The starting design is a nanobody (VHH) of 112 residues, and modelling finds no settled way for it to sit on its target, a BolA family transcriptional regulator from an Alphaproteobacteria bacterium.

Target sequence: MRMSERIKAVIEEGLPSSCVDIVNESDRHIGHAGHDGTGESHFKLEVVCNEFEGLSRVQRQRVIYSLVEQLFDENLHALSMRLLTQAEARLNTKE

Starting nanobody: EVQLVESGGGLVQAGGSLRLSCVASGIAELSDFMAWYRQPPGNERDWVATIFDDLTIYADSVKGRFTVSRDNAKNTLYLQMNSLEPEDTATYYCWDIKLKIWGQGTLVTVSS

Predicted complex (target, then binder):
């Protein structure tokens, strides 16, 4: 299973009502330096869920890191995060 | 076999209170990462509250009315629900995030 699919699955299992979008920034086509231990495991993650209501940015990061922490032991090096409630996600839409 | 069993649901009038229990069996102690969800009739399962480590987090719709607690000696997670409203009518589930198991659910019906 690709690392992006693993990250998404772990987050969706822990936060079943979430909408998860993830992009592999390190290698969108999976070259020889793929996800599995070669150091090109950089992802851009967006999670939209109401479970973030009332949480600070740092607290939201703690939730995500606790869900994915075992993946950092395997091959995940960097995870750029955008963590929003549904209301916040609507506010990011252009006027 | 590890199982979660919810109890304490029932019929209650608006403004009333219920305490739900989620008892774990087949493990020595509760996971430190657990949640409550609810599924209103005809709708998807919605998040209610999470406990992880010493932090408790609540959905905005229940904040101030619901309280999560745990009793590790009894392997039990609780949801104290006060000031219940008809919109709180749902089947309530506990969820163990680390073991990836759901309880069977307990139905709460709040009448006006």
């Amino acid at each position: 299973m690709r690392m992006s699919e693993r990250i998404k699955a772990v987050i969706e299992e822990g936060l079943p009502s979430s909408c998860v979008d993830i992009v592999n920034e390190s290698d969108r086509h999976i070259g020889h330096a793929g996800h599995d231990g070669t150091g090109e495991s950089h992802f851009k993650l967006e999670v939209v869920c109401n479970e973030f209501e009332g949480l600070s940015r740092v607290q939201r990061q703690r939730v995500i890191y606790s869900l994915v922490e075992q993946l950092f032991d395997e091959n995940l090096h960097a995870l750029s995060m955008r963590l929003l409630t549904q209301a916040e996600a609507r506010l990011n839409t252009k006027e | 076999e590890v199982q979660l069993v919810e109890s304490g649901g029932g019929l209650v009038q608006a403004g009333g209170s219920l305490r739900l229990s989620c008892v774990a069996s087949g493990i020595a102690e509760l996971s430190d990462f657990m949640a409550w969800y609810r599924q209103p009739p005809g709708n998807e399962r919605d998040w209610v509250a999470t406990i992880f480590d010493d932090l408790t987090i609540y959905a905005d719709s229940v904040k101030g009315r619901f309280t999560v607690s745990r009793d590790n000696a009894k392997n039990t997670l609780y949801l104290q629900m006060n000031s219940l409203e008809p919109e709180d009518t749902a089947t309530y589930y506990c969820w163990d995030i680390k073991l990836k198991i759901w309880g069977q659910g307990t139905l709460v019906t709040v009448s006006s």

Every structure and effect on binding described here is computed, and none is measured. Residues are numbered sequentially along each chain, without an antibody numbering scheme. Each mutant is made from the running best, initially the starting design, and compared with it.

## Mutant 1: I57A, W95F, K100R

Together, I57A in CDR2 and W95F and K100R in CDR3 are predicted to stabilize the complex, and the mutant becomes the running best. The nanobody now takes a defined position. Its Ala57 rests on target Leu55 and its Phe95 on target Pro16, both nonpolar loop residues. Its Arg100 lies against the target's helical Glu13 and Gly14, forming a salt bridge with the glutamate. Each pairing is chemically sensible, but their contributions cannot be separated.

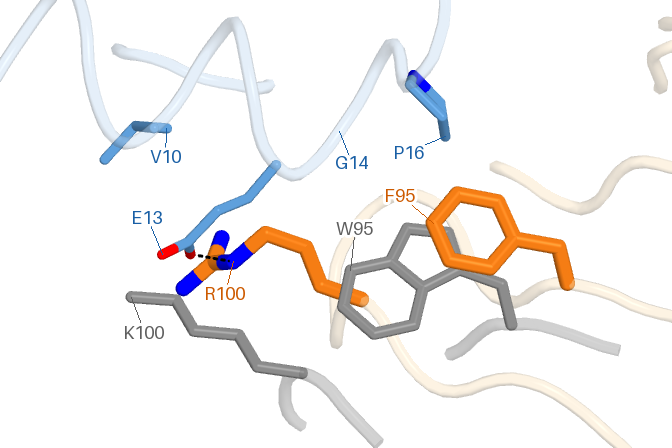
K100R and W95F near target Glu13, Gly14 and Pro16, with old side chains in gray, new ones in orange and target residues in blue. These views use one predicted model apiece and draw its polar contacts as dashes; only those that persist from model to model count as bonds in the text.

## Mutant 2: F33D, A59N

F33D in CDR1 with A59N in CDR2 is predicted to destabilize the complex greatly. In the running best, Phe33 leans on target Ser66 and Ala59 grazes target Glu53, whereas the mutant cannot be placed reliably. Stripping water from a carboxylate at the interface may be costly, but neither substitution is tested alone.

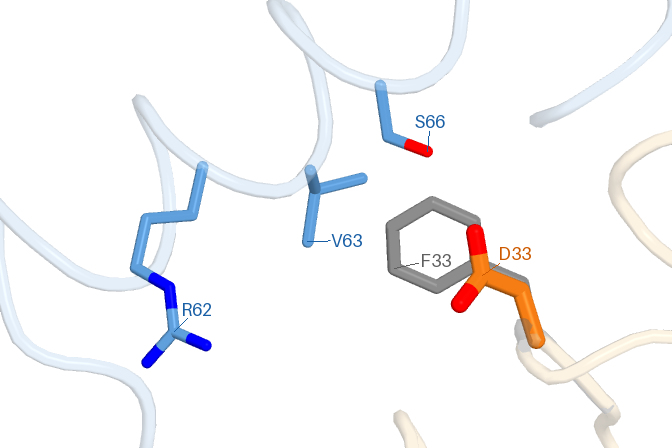
F33D, laid onto the earlier design's pose, beside target Arg62, Val63 and Ser66.

## Mutant 3: F52N, R100W

The pair F52N and R100W brings a large predicted destabilization, and no dependable binding mode remains. Before the change, binder Phe52 in CDR2 covers target Arg62 and Val63, while binder Arg100 pairs with target Glu13. Asparagine offers little nonpolar surface and tryptophan carries no charge, so either loss could contribute, as could the bulk of the new ring.

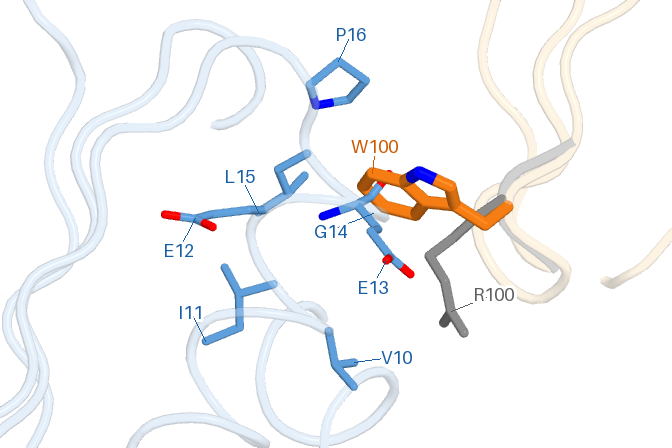
R100W, superimposed on the earlier design's pose, with the target stretch from Val10 to Pro16.

## Mutant 4: F33L, A57S, F95W

With F33L, A57S and F95W, predicted stability is about unchanged, and the running best stays. Binder residue 33 moves from target Ser66 to Leu67, and binder Ser57 still touches target Leu55. The binder's Trp95 keeps the contact with target Pro16 and hydrogen-bonds to the Gly14 backbone. Elsewhere, binder Lys63 gains a salt bridge to target Glu53, and binder Arg100 reaches target Val10. These added contacts bring no evident net benefit.

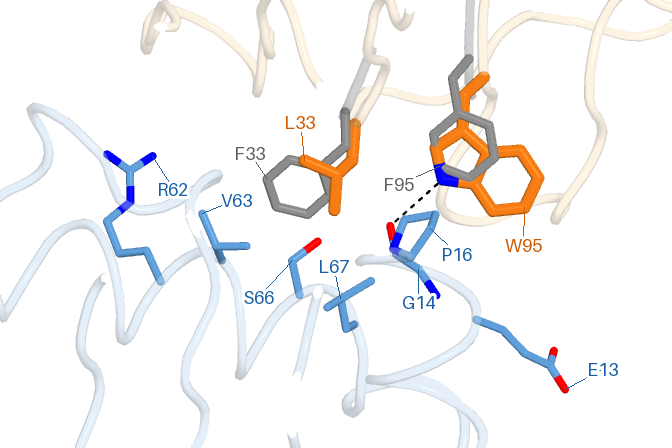
F95W and F33L among target Gly14, Pro16, Ser66 and Leu67.

## Mutant 5: F33L

On its own, F33L is predicted to stabilize the complex, and it is carried forward. The side chain exchanges polar Ser66 for nonpolar Val63 on the target helix, plausibly a better partner for a hydrocarbon group. Binder Arg100 also gains contact with target Val10. The result suggests that A57S and F95W, taken together, cancel the leucine's benefit in the previous mutant.

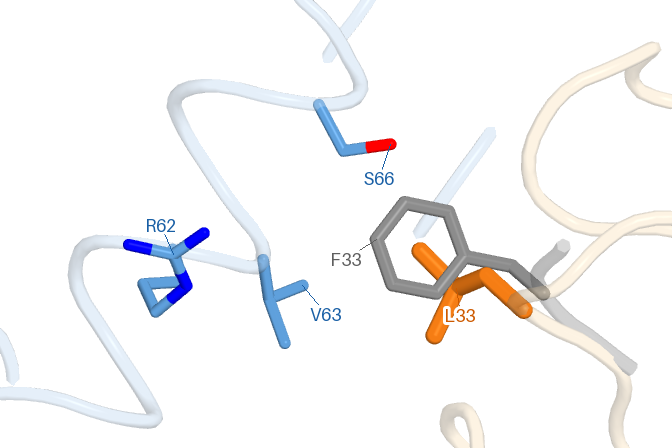
F33L next to target Arg62, Val63 and Ser66.

## Mutant 6: F52L, R100S

Combining F52L and R100S makes little difference to predicted stability, and the pair is not kept. Binder Leu52 covers target Arg62 and Val63 as phenylalanine does, but binder Ser100 gives up the salt bridge to target Glu13. New contacts may compensate: binder Asp54 pairs with target Arg62, while binder Leu33 and Asp60 meet target Leu67 and Glu53, respectively.

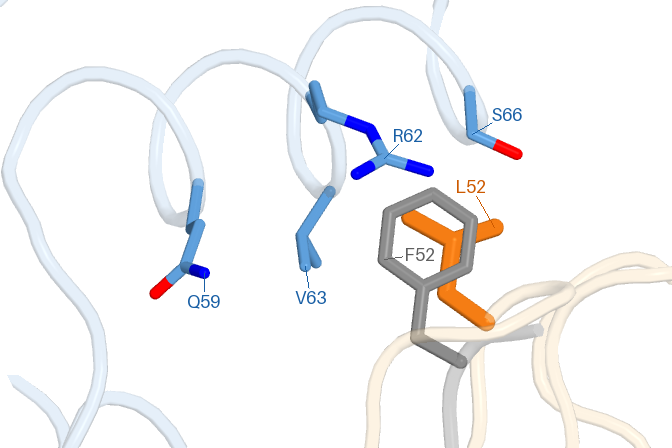
F52L with target Gln59, Arg62, Val63 and Ser66.

## Mutant 7: L33R, A59S, I97L

L33R, A59S and I97L are jointly predicted to destabilize the complex. Binder Arg33 lies on target Ser66 instead of Val63, and binder residue 59 still only brushes target Glu53. In CDR3, Ile97 fits against target Gly14 and Leu67, which its isomer leucine scarcely reaches. Looser nonpolar packing at positions 33 and 97 is a plausible cause.

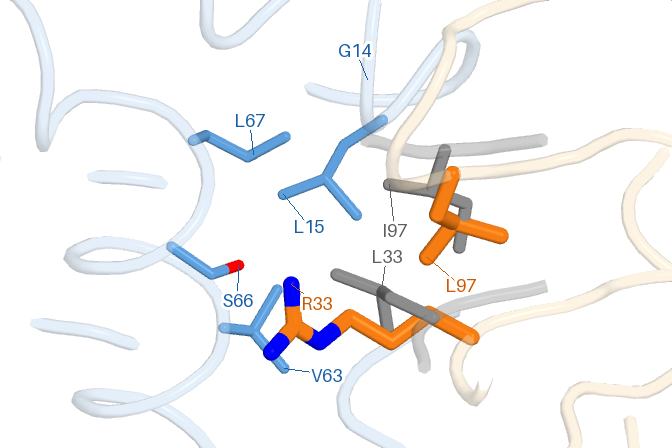
I97L and L33R near target Gly14, Val63, Ser66 and Leu67.

## Mutant 8: F52L, F95W

F52L with F95W is predicted to leave the complex about as stable as before, so the running best stands. Binder Leu52 preserves the contacts with target Arg62 and Val63, and binder Leu33 shifts from target Val63 to Leu67. At binder position 95, packing against target Gly14 and Pro16 gives way to a hydrogen bond with the Gly14 backbone, perhaps a roughly even exchange.

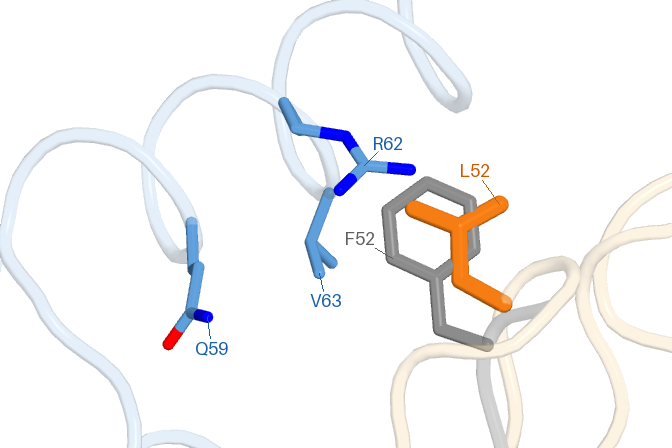
F52L beside target Gln59, Arg62 and Val63.

## Mutant 9: A59L, F95A

The substitutions A59L and F95A are predicted to destabilize the complex. Neither new side chain keeps a lasting hold on the target, although binder Ile97 picks up target Leu15. The more conspicuous loss is at binder position 95, where a methyl group probably cannot fill the ring's place over target Gly14 and Pro16. A cost from A59L remains possible.

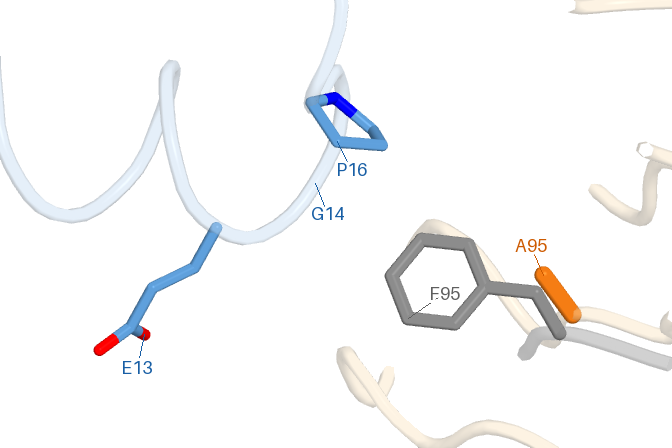
F95A facing target Glu13, Gly14 and Pro16.

## Mutant 10: D32Y, I97Q, K98Q

Introducing D32Y, I97Q and K98Q is predicted to destabilize the complex severely, leaving the nanobody's placement uncertain. In the running best, Asp32 of CDR1 only skims target Ser66, but Ile97 touches target Gly14 and Leu67, and binder Lys98 forms a salt bridge with target Glu69. The glutamines remove both a nonpolar side chain and a complementary charge, which may unseat CDR3.

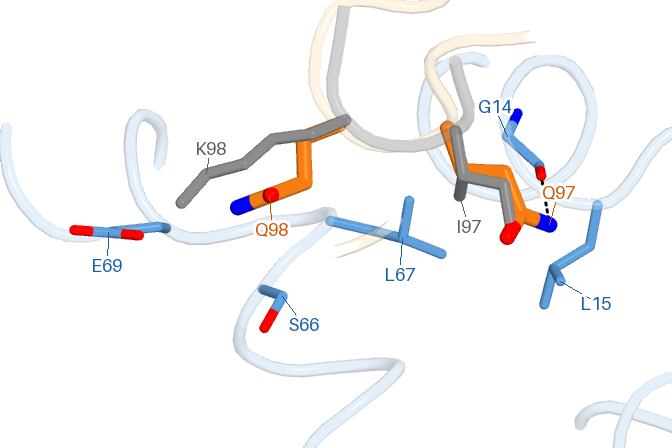
I97Q and K98Q with target Gly14, Leu67 and Glu69.

## Mutant 11: L55R, F95I

For L55R with F95I, the predicted destabilization is large, and no clear docking arrangement survives. Beforehand, the binder's Leu55 in CDR2 sits against the target's Leu55 and Gln59. Arginine would bring a charge to that partly nonpolar patch, while isoleucine removes the flat ring over target Gly14 and Pro16. Either could be responsible.

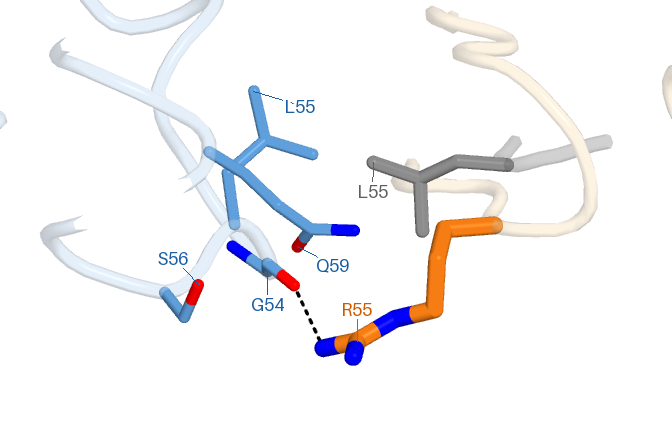
Binder substitution L55R near target Gly54, Leu55, Ser56 and Gln59.

## Mutant 12: L33I, Y58R

L33I paired with Y58R is predicted to destabilize the complex. Binder Ile33 meets target Val63 as leucine does, and residue 58 in CDR2 stays at the fringe of target Glu53, forming no salt bridge despite its new charge. The contacts do not explain the loss.

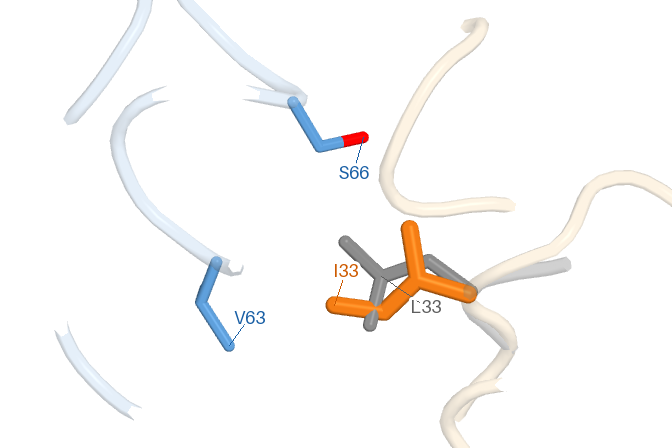
L33I beside target Val63 and Ser66.

## Mutant 13: L33D, F52Y

L33D and F52Y together are about neutral for predicted stability and are not retained. Binder Asp33 has no persistent partner, and binder Tyr52 keeps target Val63 but loses Arg62. The contacts do not show why this is tolerated. Evidently aspartate at position 33 need not disrupt the modelled complex, a reason not to blame it alone in mutant 2.

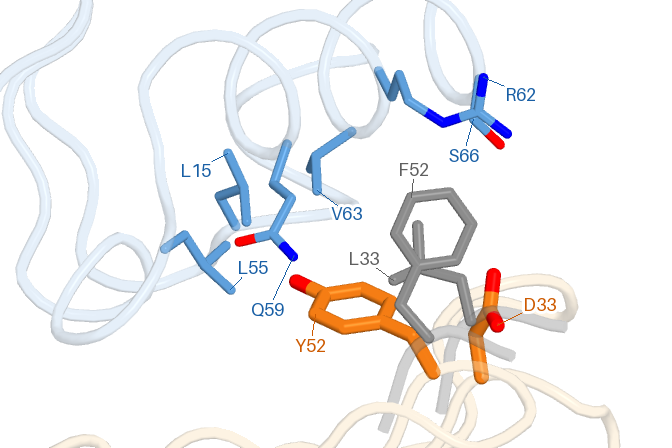
F52Y and L33D near target Gln59, Arg62, Val63 and Ser66.

## Mutant 14: F52L, L55I

The CDR2 substitutions F52L and L55I are predicted to stabilize the complex, and both enter the running best. Binder Leu52 retains target Arg62 but releases Val63, while binder Ile55 retains target Gln59 but releases target Leu55. These thinner contacts do not account for the gain. Earlier mutants containing F52L are neutral, which hints at a role for L55I or for the combination.

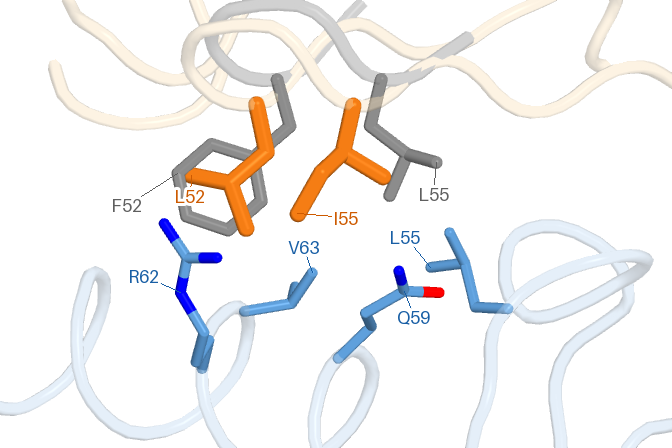
F52L and L55I with target Leu55, Gln59, Arg62 and Val63.

## Mutant 15: F95Y

The single substitution F95Y is predicted to destabilize the complex. The ring still lies on target Gly14 and Pro16, and the tyrosine adds hydrogen bonds to the target backbone at Glu13 and Gly14. Those bonds may fail to repay the cost of taking a hydroxyl out of water, or may strain the fit. Phenylalanine stays.

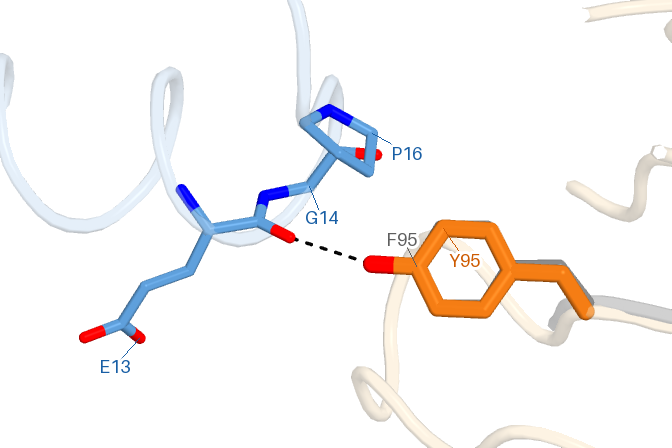
F95Y alongside target Glu13, Gly14 and Pro16.

## Mutant 16: F95W, R100K

With F95W and R100K, predicted stability hardly moves, and the running best is unchanged. Binder Trp95 again trades packing for a hydrogen bond to the target's Gly14 backbone, and binder Lys100 touches target Glu13 without a salt bridge. The binder also loses Tyr37's packing on target Glu51 and Asp53's salt bridge to target Arg62. New contacts from its Leu33 to target Leu67, and from its Leu52 to target Val63 and Ser66, may offset these losses.

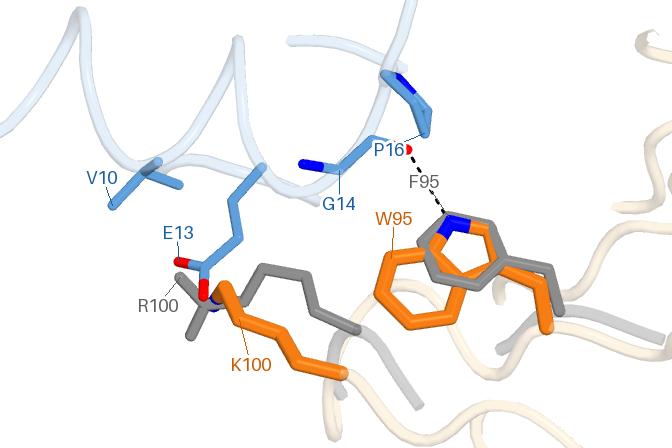
R100K and F95W near target Val10, Glu13, Gly14 and Pro16.

## Mutant 17: T56I, I97S

T56I combined with I97S is predicted to stabilize the complex, giving a new running best. In CDR2, Ile56 just reaches target Leu55, whereas threonine has no regular partner. Binder Ser97 leaves target Leu67 but stays against Gly14 and hydrogen-bonds to its backbone, which a small side chain can plausibly approach closely. Binder Leu33 takes over target Leu67, and binder Leu52 adds target Val63 and Ser66. Meanwhile, binder Asp53 loses its salt bridge to target Arg62, and binder Arg100 leaves target Gly14. Neither substitution can be credited alone.

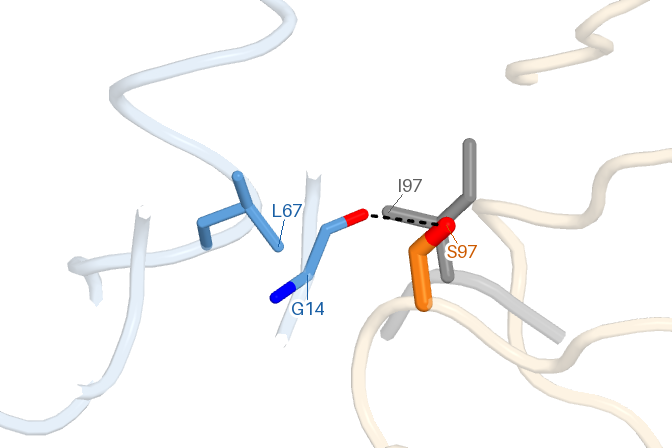
I97S with target Gly14 and Leu67.

## Mutant 18: A57R, F95L, S97L

A57R, F95L and S97L are predicted to destabilize the complex greatly, and the nanobody no longer has a well-defined position. A long, charged side chain replaces the alanine on target Leu55, the ring over target Pro16 disappears, and the serine bonded to target Gly14 is lost. Crowding and lost interactions may both contribute.

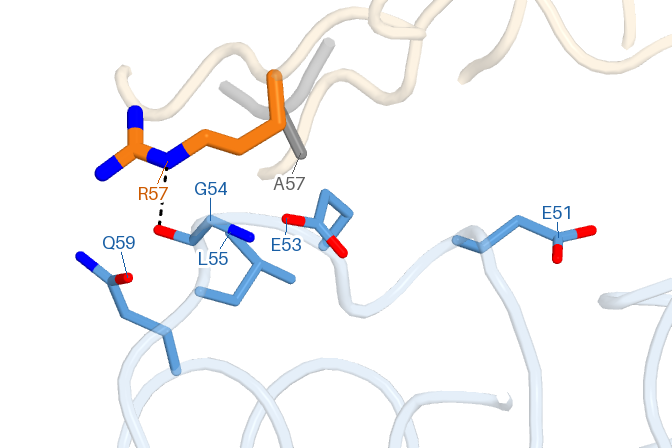
A57R among target Glu51, Glu53, Leu55 and Gln59.

## Mutant 19: L33M, T50Y

L33M with T50Y produces a large predicted destabilization and is discarded. Binder Met33 keeps target Leu67 but loses Val63. That valine now meets Tyr50 of CDR2, which replaces a threonine that only grazes target Glu51. Binder Lys98 also gains a hydrogen bond to target Ser66. The bulky tyrosine may intrude on the space used by residue 33, though the contacts leave the size of the loss unexplained.

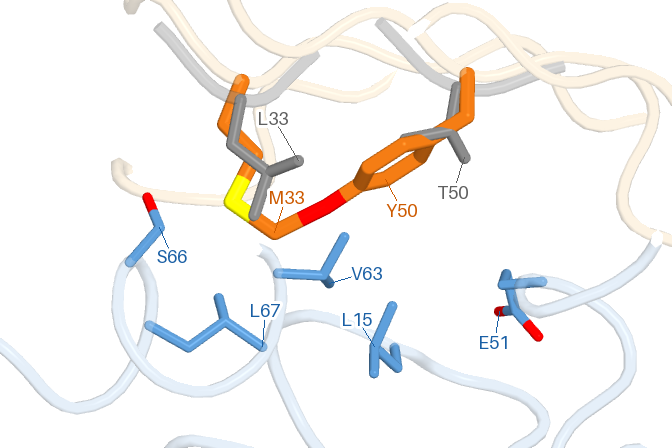
L33M and T50Y near target Glu51, Val63, Ser66 and Leu67.

## The final design and its interface

Mutant 17 is the overall best, carrying F33L, F52L, L55I, T56I, I57A, W95F, I97S and K100R. Its interface is modelled with confidence, and its complex is predicted to be far more stable than that of the starting design.

Final nanobody: EVQLVESGGGLVQAGGSLRLSCVASGIAELSDLMAWYRQPPGNERDWVATILDDIIAYADSVKGRFTVSRDNAKNTLYLQMNSLEPEDTATYYCFDSKLRIWGQGTLVTVSS

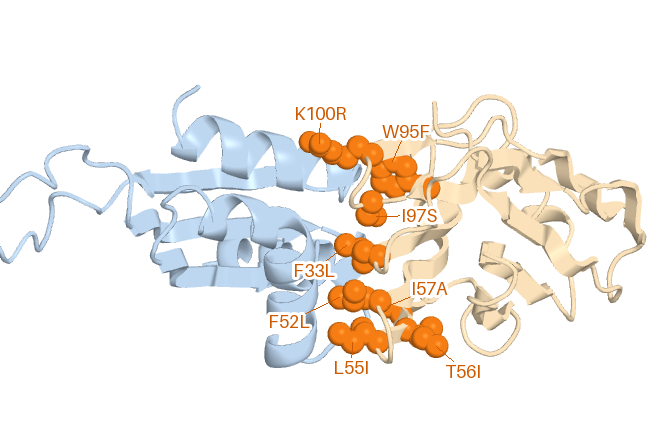
The whole final complex, with the target in pale blue, the binder in pale orange and side chains that differ from the start as orange spheres.

Along the target's helical face from Gln59 to Leu67 and at nearby Leu55, the predictions favor aliphatic side chains. Binder Leu33 covers target Val63 and Leu67, and binder Leu52 covers target Arg62, Val63 and Ser66. Binder Ile55 spans target Leu55, Gln59 and Arg62, with the binder's small Ala57 also on that leucine. Of these choices, only leucine over phenylalanine at position 33 is tested in isolation.

At target Gly14 and Pro16, the predictions favor phenylalanine at binder position 95, accompanied by a small hydrogen-bonding serine at 97. Tryptophan at 95 is tolerated in combinations. The nanobody framework extends the interface: its Trp102 and Tyr37 touch target Pro16, its Tyr37 hydrogen-bonds to target Glu51, and its Trp47 lies across target Asn50, Glu51 and Glu53. Its Asp60 makes a backbone hydrogen bond with target Glu53, although this brings like charges close.

Complementary charges complete the favored arrangement, with binder Asp54, Lys98 and Arg100 facing target Arg62, Glu69 and Glu13, respectively. The last of these salt bridges can be lost at little predicted cost when other contacts form.

The predictions argue against tyrosine at binder position 95. Less certainly, because the evidence comes from combined substitutions, they also disfavor aliphatic residues at 95, leucine or glutamine at 97, arginine at 55 or 57, asparagine at 52, and bulky rings at 50 or 100. Overall, they favor well-fitted nonpolar side chains of modest size, supported by a few well-placed polar groups, over simply adding contacts or hydrogen bonds.